Mutations in a minibinder against ribosome-binding factor A

The binder covers a surface of ribosome-binding factor A, from candidate phyla bacteria, where a largely polar helix face lies beside strands bearing exposed hydrophobic side chains. The starting design is a helical protein of 93 residues. All structures and outcomes here are computed predictions, plausible but untested by experiment.

Target sequence: MSTRQEKVNSLIQQLISQHLVEDKPEGITGLVTVTAVDVSGDLEHAKIFFSSLGQDPQDVLEILKKNIYEIQGVLYNKLEMKKVPRIAFISDSSGEYAEYISKVLKKLHGD

Starting binder: SKERVEKLARNQYEELKNQLGNDSVRSLISKDDIERLERLFELSEKALKAAKEGSDEVKGILKQIKEVVEKVELPFIKAFFTFFLKLMVEYAQ

Each mutant of the binder is made from, and compared with, the reference, meaning the best design so far.

The first mutant combines Q12R, L74I, A79L and E90K, and is predicted to be strongly deleterious. In the reference, L74 rests on target L53, A79 on target T35, and E90 hydrogen-bonds to target Q14, while Q12 only grazes the surface. The mutant has no reliable placement. A bulkier residue at 79 or the reversed charge at 90 could be responsible, but the effects cannot be separated.

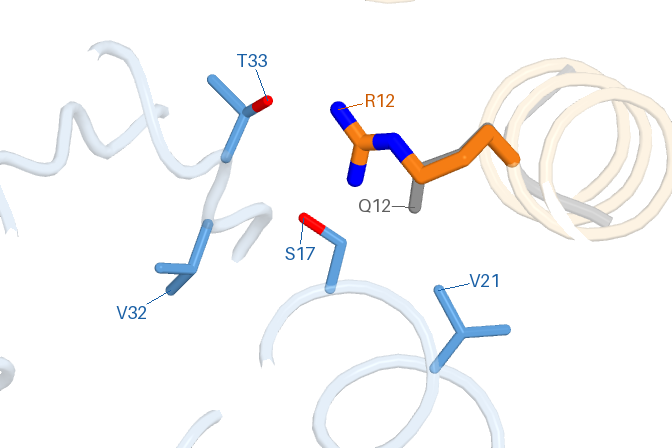
Q12R overlaid on the reference pose near target S17, V21 and T33, with the old side chain gray, the new one orange and target residues blue. These views use one predicted model apiece and draw its polar contacts as dashes; some don't hold up in repeat predictions, and the text doesn't count them.

L8Y alone is predicted to be strongly deleterious. Binder L8 lies against Q14, S17 and Q18 on the target helix, and with tyrosine no convincing complex forms. The long, rigid ring probably needs more room than these two helices leave.

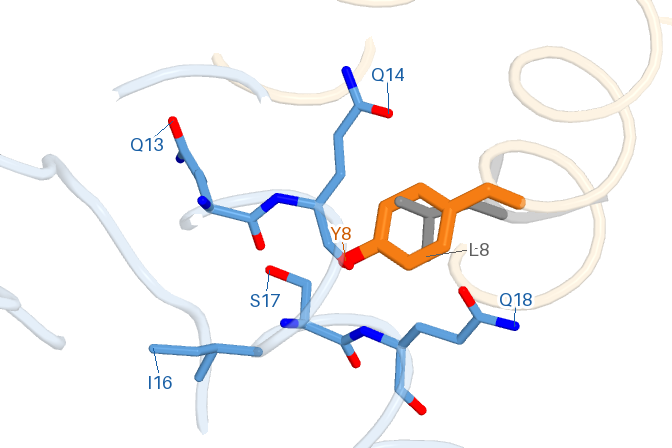
L8Y overlaid on the reference pose beside target Q14, S17 and Q18.

Together, F76I, F80L, L87V and E90Q are predicted to be highly deleterious. Binder F76 normally spreads across target L31, V32, T33, S51, S52 and L53, with F80 skimming T33, while binder L87 and E90 meet target Q14. Shrinking three hydrophobic side chains may leave too little packing to define a pose.

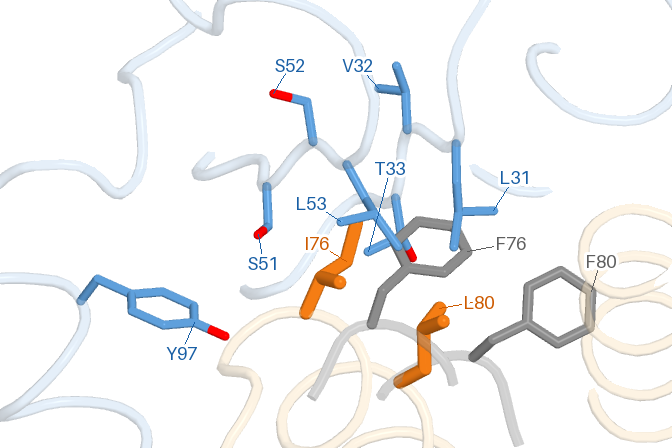
F76I and F80L with target L31 to T33 and S51 to L53.

On its own, F76M is predicted to be strongly deleterious. Methionine keeps the position hydrophobic, yet the binder no longer settles on the target. The strand patch seems to need the flat, rigid surface of a ring, which a flexible chain cannot supply.

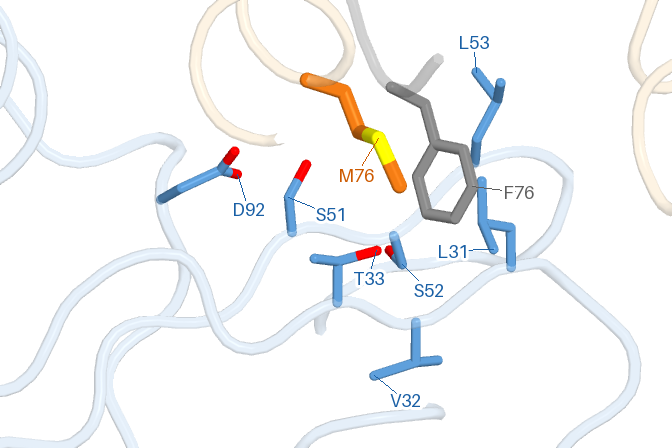
F76M among target L31, T33, S51 and L53.

F76W is predicted to be severely deleterious. Tryptophan offers the same patch an aromatic face, but the placement again becomes uncertain. Its double ring is presumably too large, suggesting that size and shape matter as well as hydrophobicity.

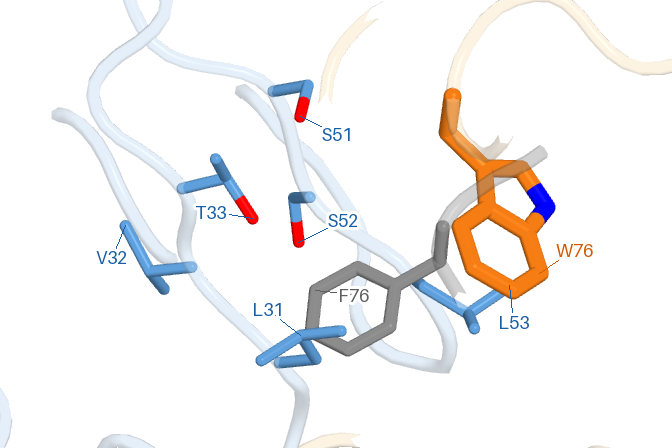
F76W among target L31 to T33 and S51 to L53.

For K7R, Q19E, F80Q and E90I, the predicted effect is strongly deleterious. The reference has a salt bridge from K7 to target E22, packing from Q19 to target L31, and the E90 hydrogen bond. Isoleucine cannot make that bond, and glutamate at 19 would put a charge beside a leucine. Without a trustworthy pose, both explanations remain tentative.

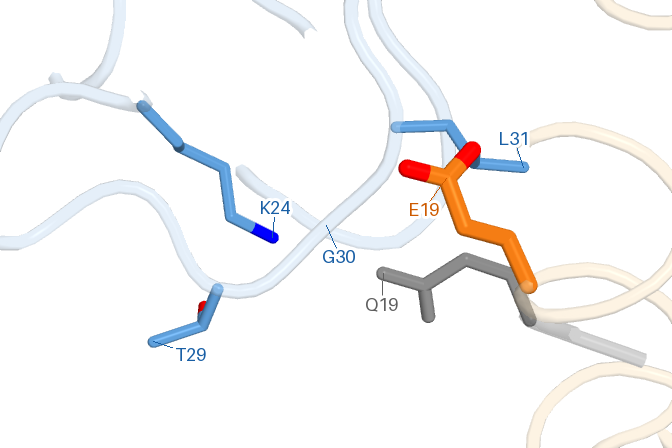
Q19E overlaid on the reference pose near target K24, T29, G30 and L31.

The single mutation L87G is predicted to be highly deleterious. Glycine gives up the packing against target Q14, and the binder shifts. Its P75, A79 and T82 pick up target D92, Y97 and V104, respectively, but K7 loses its salt bridge and L8 leaves target Q14 and S17. The leucine probably helps seat the binder, and glycine may also weaken its helix.

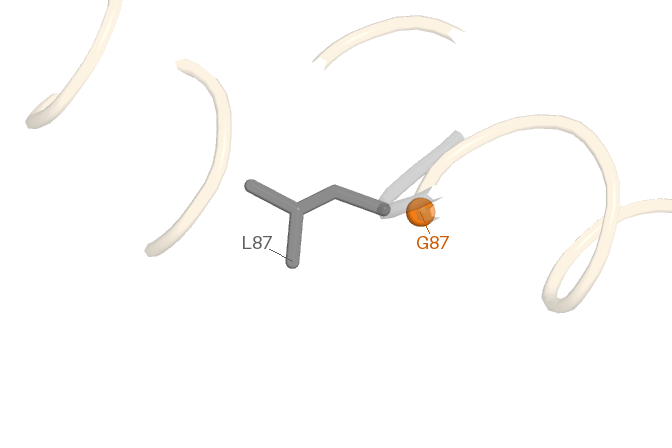
L87G, with the reference binder overlaid on the mutant's pose.

L74H is predicted to be beneficial, and this mutant becomes the reference. The leucine, in a binder loop, lies against target L53, whereas histidine only brushes it. The gains appear elsewhere: binder Q19 hydrogen-bonds to the backbone of target T29 and meets target G30, and binder F80 reaches target L31. Looser contact at the loop may let these residues settle closer.

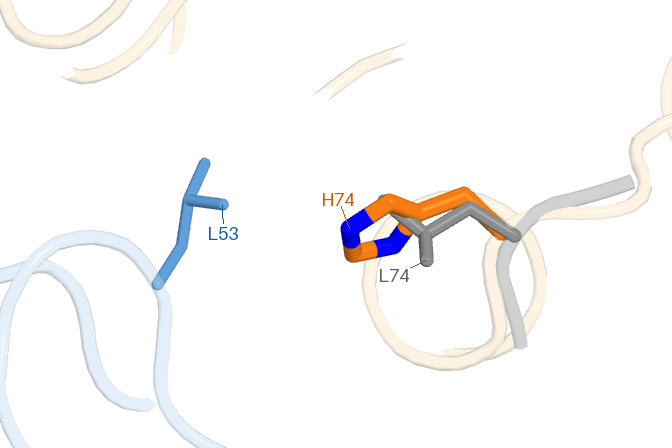
L74H beside target L53.

A mutant carrying R4G, V5N, Q12R and F76Y is predicted to be strongly deleterious. It cannot be placed with confidence. Glycine removes the side chain that hydrogen-bonds to target Q14 and leans on target Q18, arginine adds charge near target V21, and tyrosine brings a hydroxyl to the strand patch. Any of these could contribute.

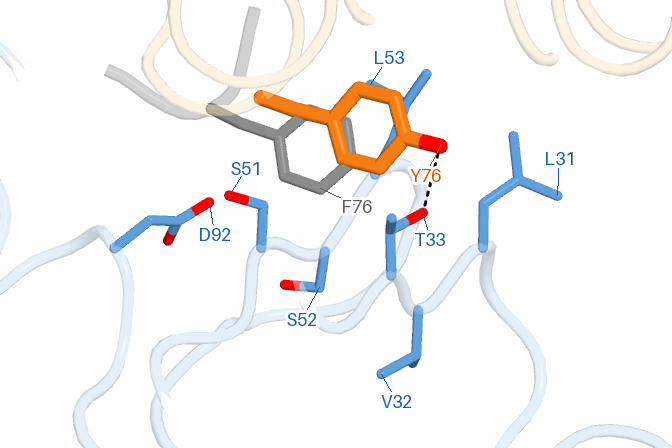
F76Y with target L31, T33, L53 and D92.

The combination of K59L, H74D, A79L and V89M is predicted to be severely deleterious. In the reference, K59 and H74 hardly engage the target, while A79 contacts target T35 and V89 contacts target L108. No dependable pose remains. Crowding by leucine at 79 would fit both this mutant and the first, although neither isolates it.

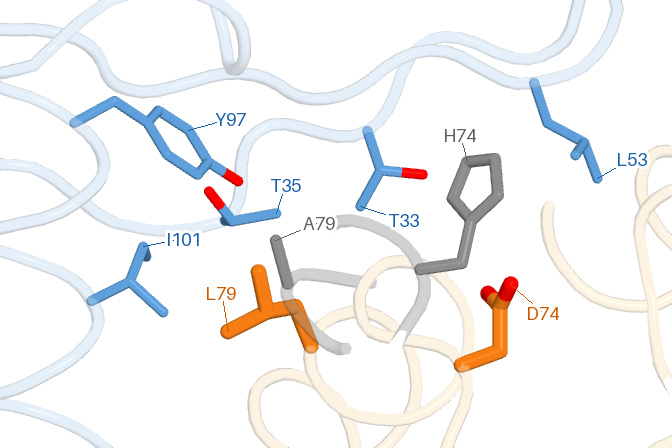
A79L and H74D near target T35, L53 and I101.

Y91V is predicted to be beneficial and is carried forward with L74H. Neither tyrosine nor valine at this position in the binder's last helix makes a lasting contact with the target, and the salt bridge from binder K7 to target E22 disappears. The contacts do not explain the gain.

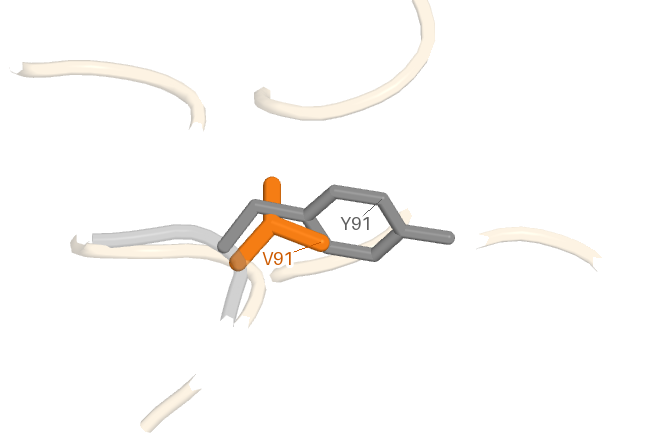
Y91V on the binder, with no target residue close enough to draw.

With E15H, F76L, A79Q and T82L, the prediction is strongly deleterious. Besides removing the F76 ring, the mutant gives up the acid that pairs with target K24. It also enlarges binder A79, which meets target T35 and I101, and binder T82, which meets I101, V104 and L105 on the target's C-terminal helix. The pose is too uncertain to show which change matters most.

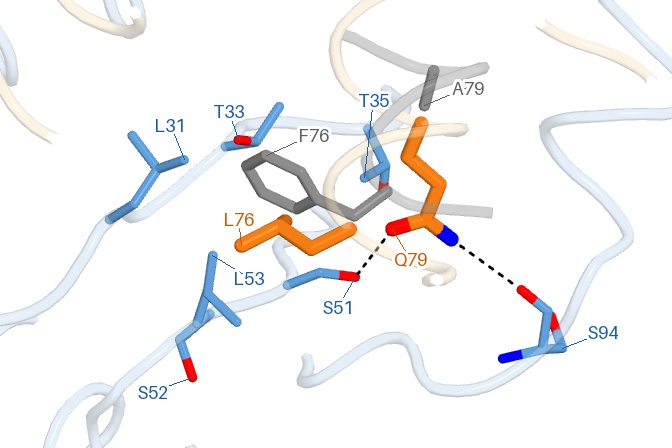
F76L and A79Q near target L31, T33, T35 and L53.

E15F, K59I, F76H and A79E are jointly predicted to be highly deleterious. Binder K59 has no stable contact to lose, but phenylalanine at 15 cannot keep the salt bridge to target K24. Positions 76 and 79 both turn polar where they face hydrophobic groups, which may be why no clear binding mode emerges.

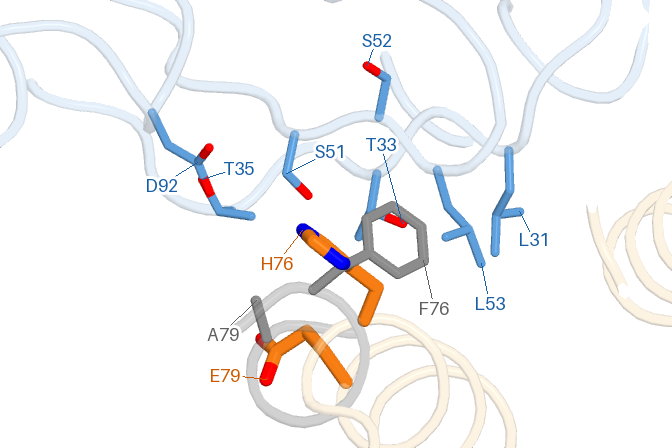
F76H and A79E near target L31, T35, L53 and D92.

F80H is predicted to be deleterious. Histidine exchanges packing against target L31 for a hydrogen bond to target T33, and binder T82 loses target I101. The new bond apparently does not repay the lost nonpolar contact and the cost of taking a polar ring out of water.

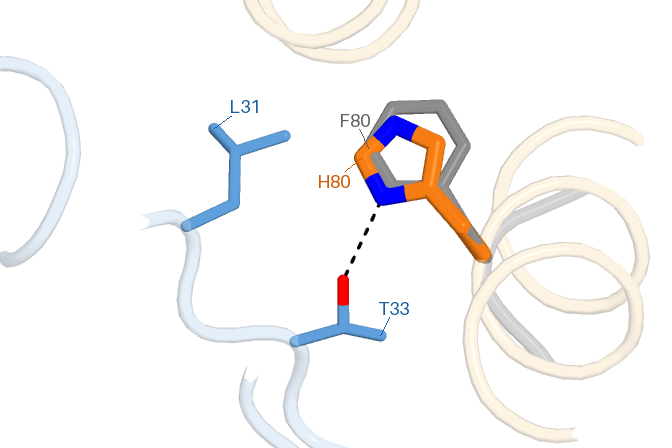
F80H with target L31 and T33.

The mutation V89I is predicted to be neutral, so the reference stands. Valine just reaches target H109, and the larger isoleucine rests against both L108 and H109. Extra contact here, near the end of the target chain, seems to count for little.

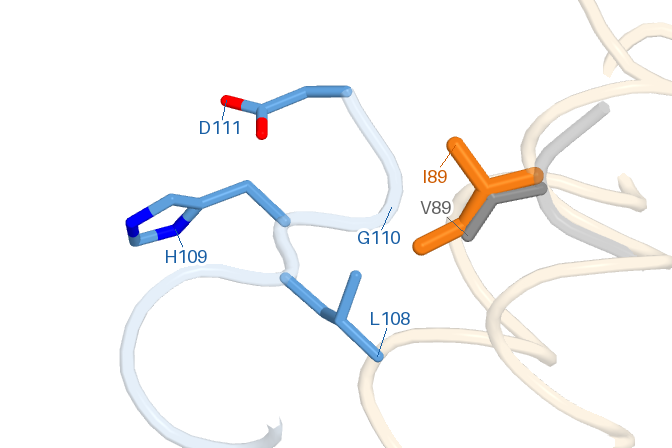
V89I beside target L108 and H109.

Combining Q12M, L62Y, K66Q and L87E is predicted to be strongly deleterious. Binder K66 lies along target L105 and K106 and hydrogen-bonds to the latter's backbone; glutamine keeps none of this. E87 replaces packing on target Q14 with a hydrogen bond, while M12 makes little contact and Y62 none that persists. The binder shifts, and its L8 leaves target Q14 and S17 for V21. The resemblance to L87G casts suspicion on position 87, though the loss at 66 may also matter.

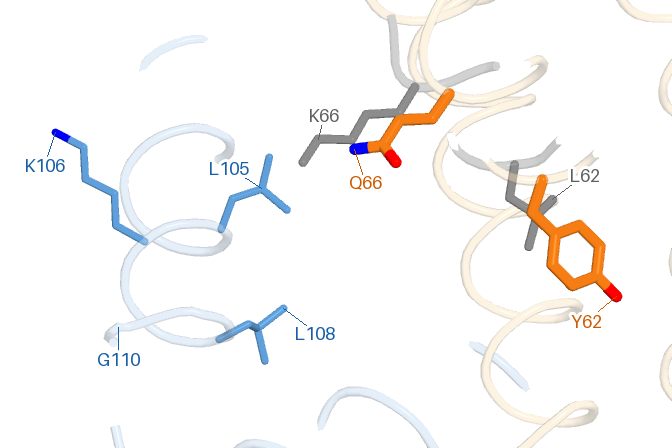
K66Q and L62Y near target L105, K106 and L108.

The set Q19A, K59M, K66A and L85I is predicted to be beneficial and gives the new reference. A19 keeps target L31 but drops the bond to target T29, and I85 touches target L108 more lightly than leucine does. M59 now packs against that L108, and A66 against target I101 and L105. Along the same binder helix, K63 gains target L108, and V69 and E70 gain target I101. Alanine at 66 may let the helices approach while methionine adds a hydrophobic contact, although no mutation is isolated. This seems to outweigh the contacts that binder F80, T82 and K86 lose with target L31, I101 and Q13, respectively.

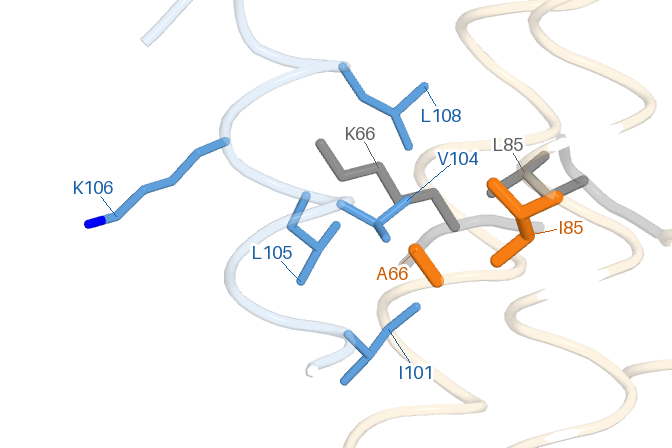
K66A and L85I with target I101, V104, L105 and L108.

E35K is predicted to be neutral and is not kept. Neither side chain, on the binder's third helix, steadily engages the target, which probably explains why the charge can be reversed.

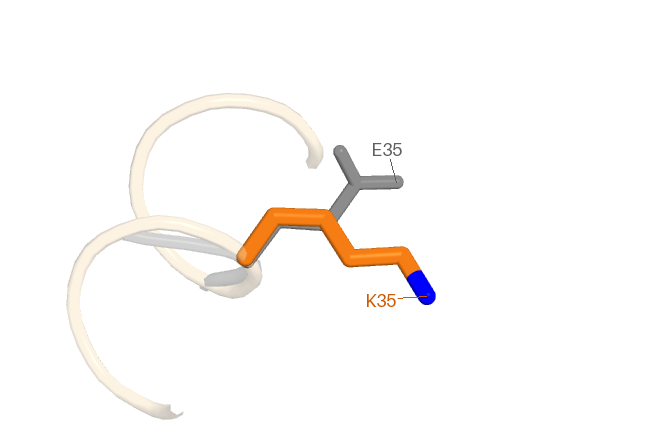
E35K on the binder, with no target residue near enough to show.

The best design carries Q19A, K59M, K66A, L74H, L85I and Y91V. Together these are predicted to be strongly beneficial relative to the start, and the interface is modelled with confidence.

Final binder: SKERVEKLARNQYEELKNALGNDSVRSLISKDDIERLERLFELSEKALKAAKEGSDEVMGILKQIAEVVEKVEHPFIKAFFTFFIKLMVEVAQ

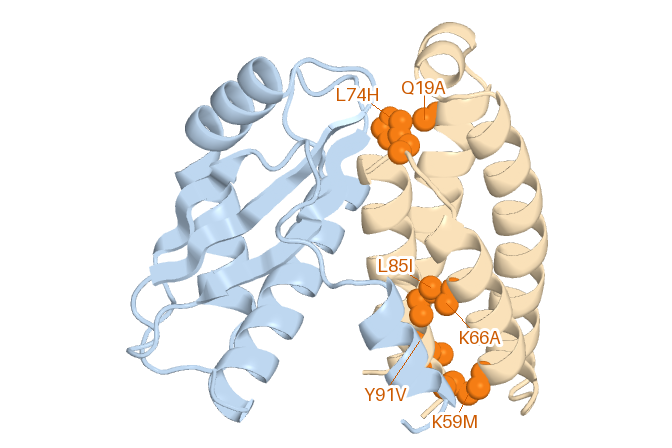
The final complex, with the target pale blue, the binder pale orange and side chains that differ from the start as orange spheres.

The predictions favor, most clearly, phenylalanine at binder position 76, over the target strands around L31, T33 and L53. Methionine and tryptophan each disrupt the modelled complex alone, and every combination that replaces F76 fares badly too. Nearby, phenylalanine is preferred to histidine at 80, but histidine to leucine at 74. Against the target helix around Q14, the favored residues are leucines at binder 8 and 87; tyrosine at the first and glycine at the second are best avoided. Valine is preferred to tyrosine at 91, for no evident interface reason.

On the weaker evidence of combined mutations, the predictions favor a small residue at binder 79, and glutamates at 15 and 90 to meet target K24 and Q14. They also favor covering target I101, L105 and L108 with a binder helix bearing a small side chain at 66 and a hydrophobic one at 59. They discourage trading nonpolar packing at binder 80 or 87 for a hydrogen bond.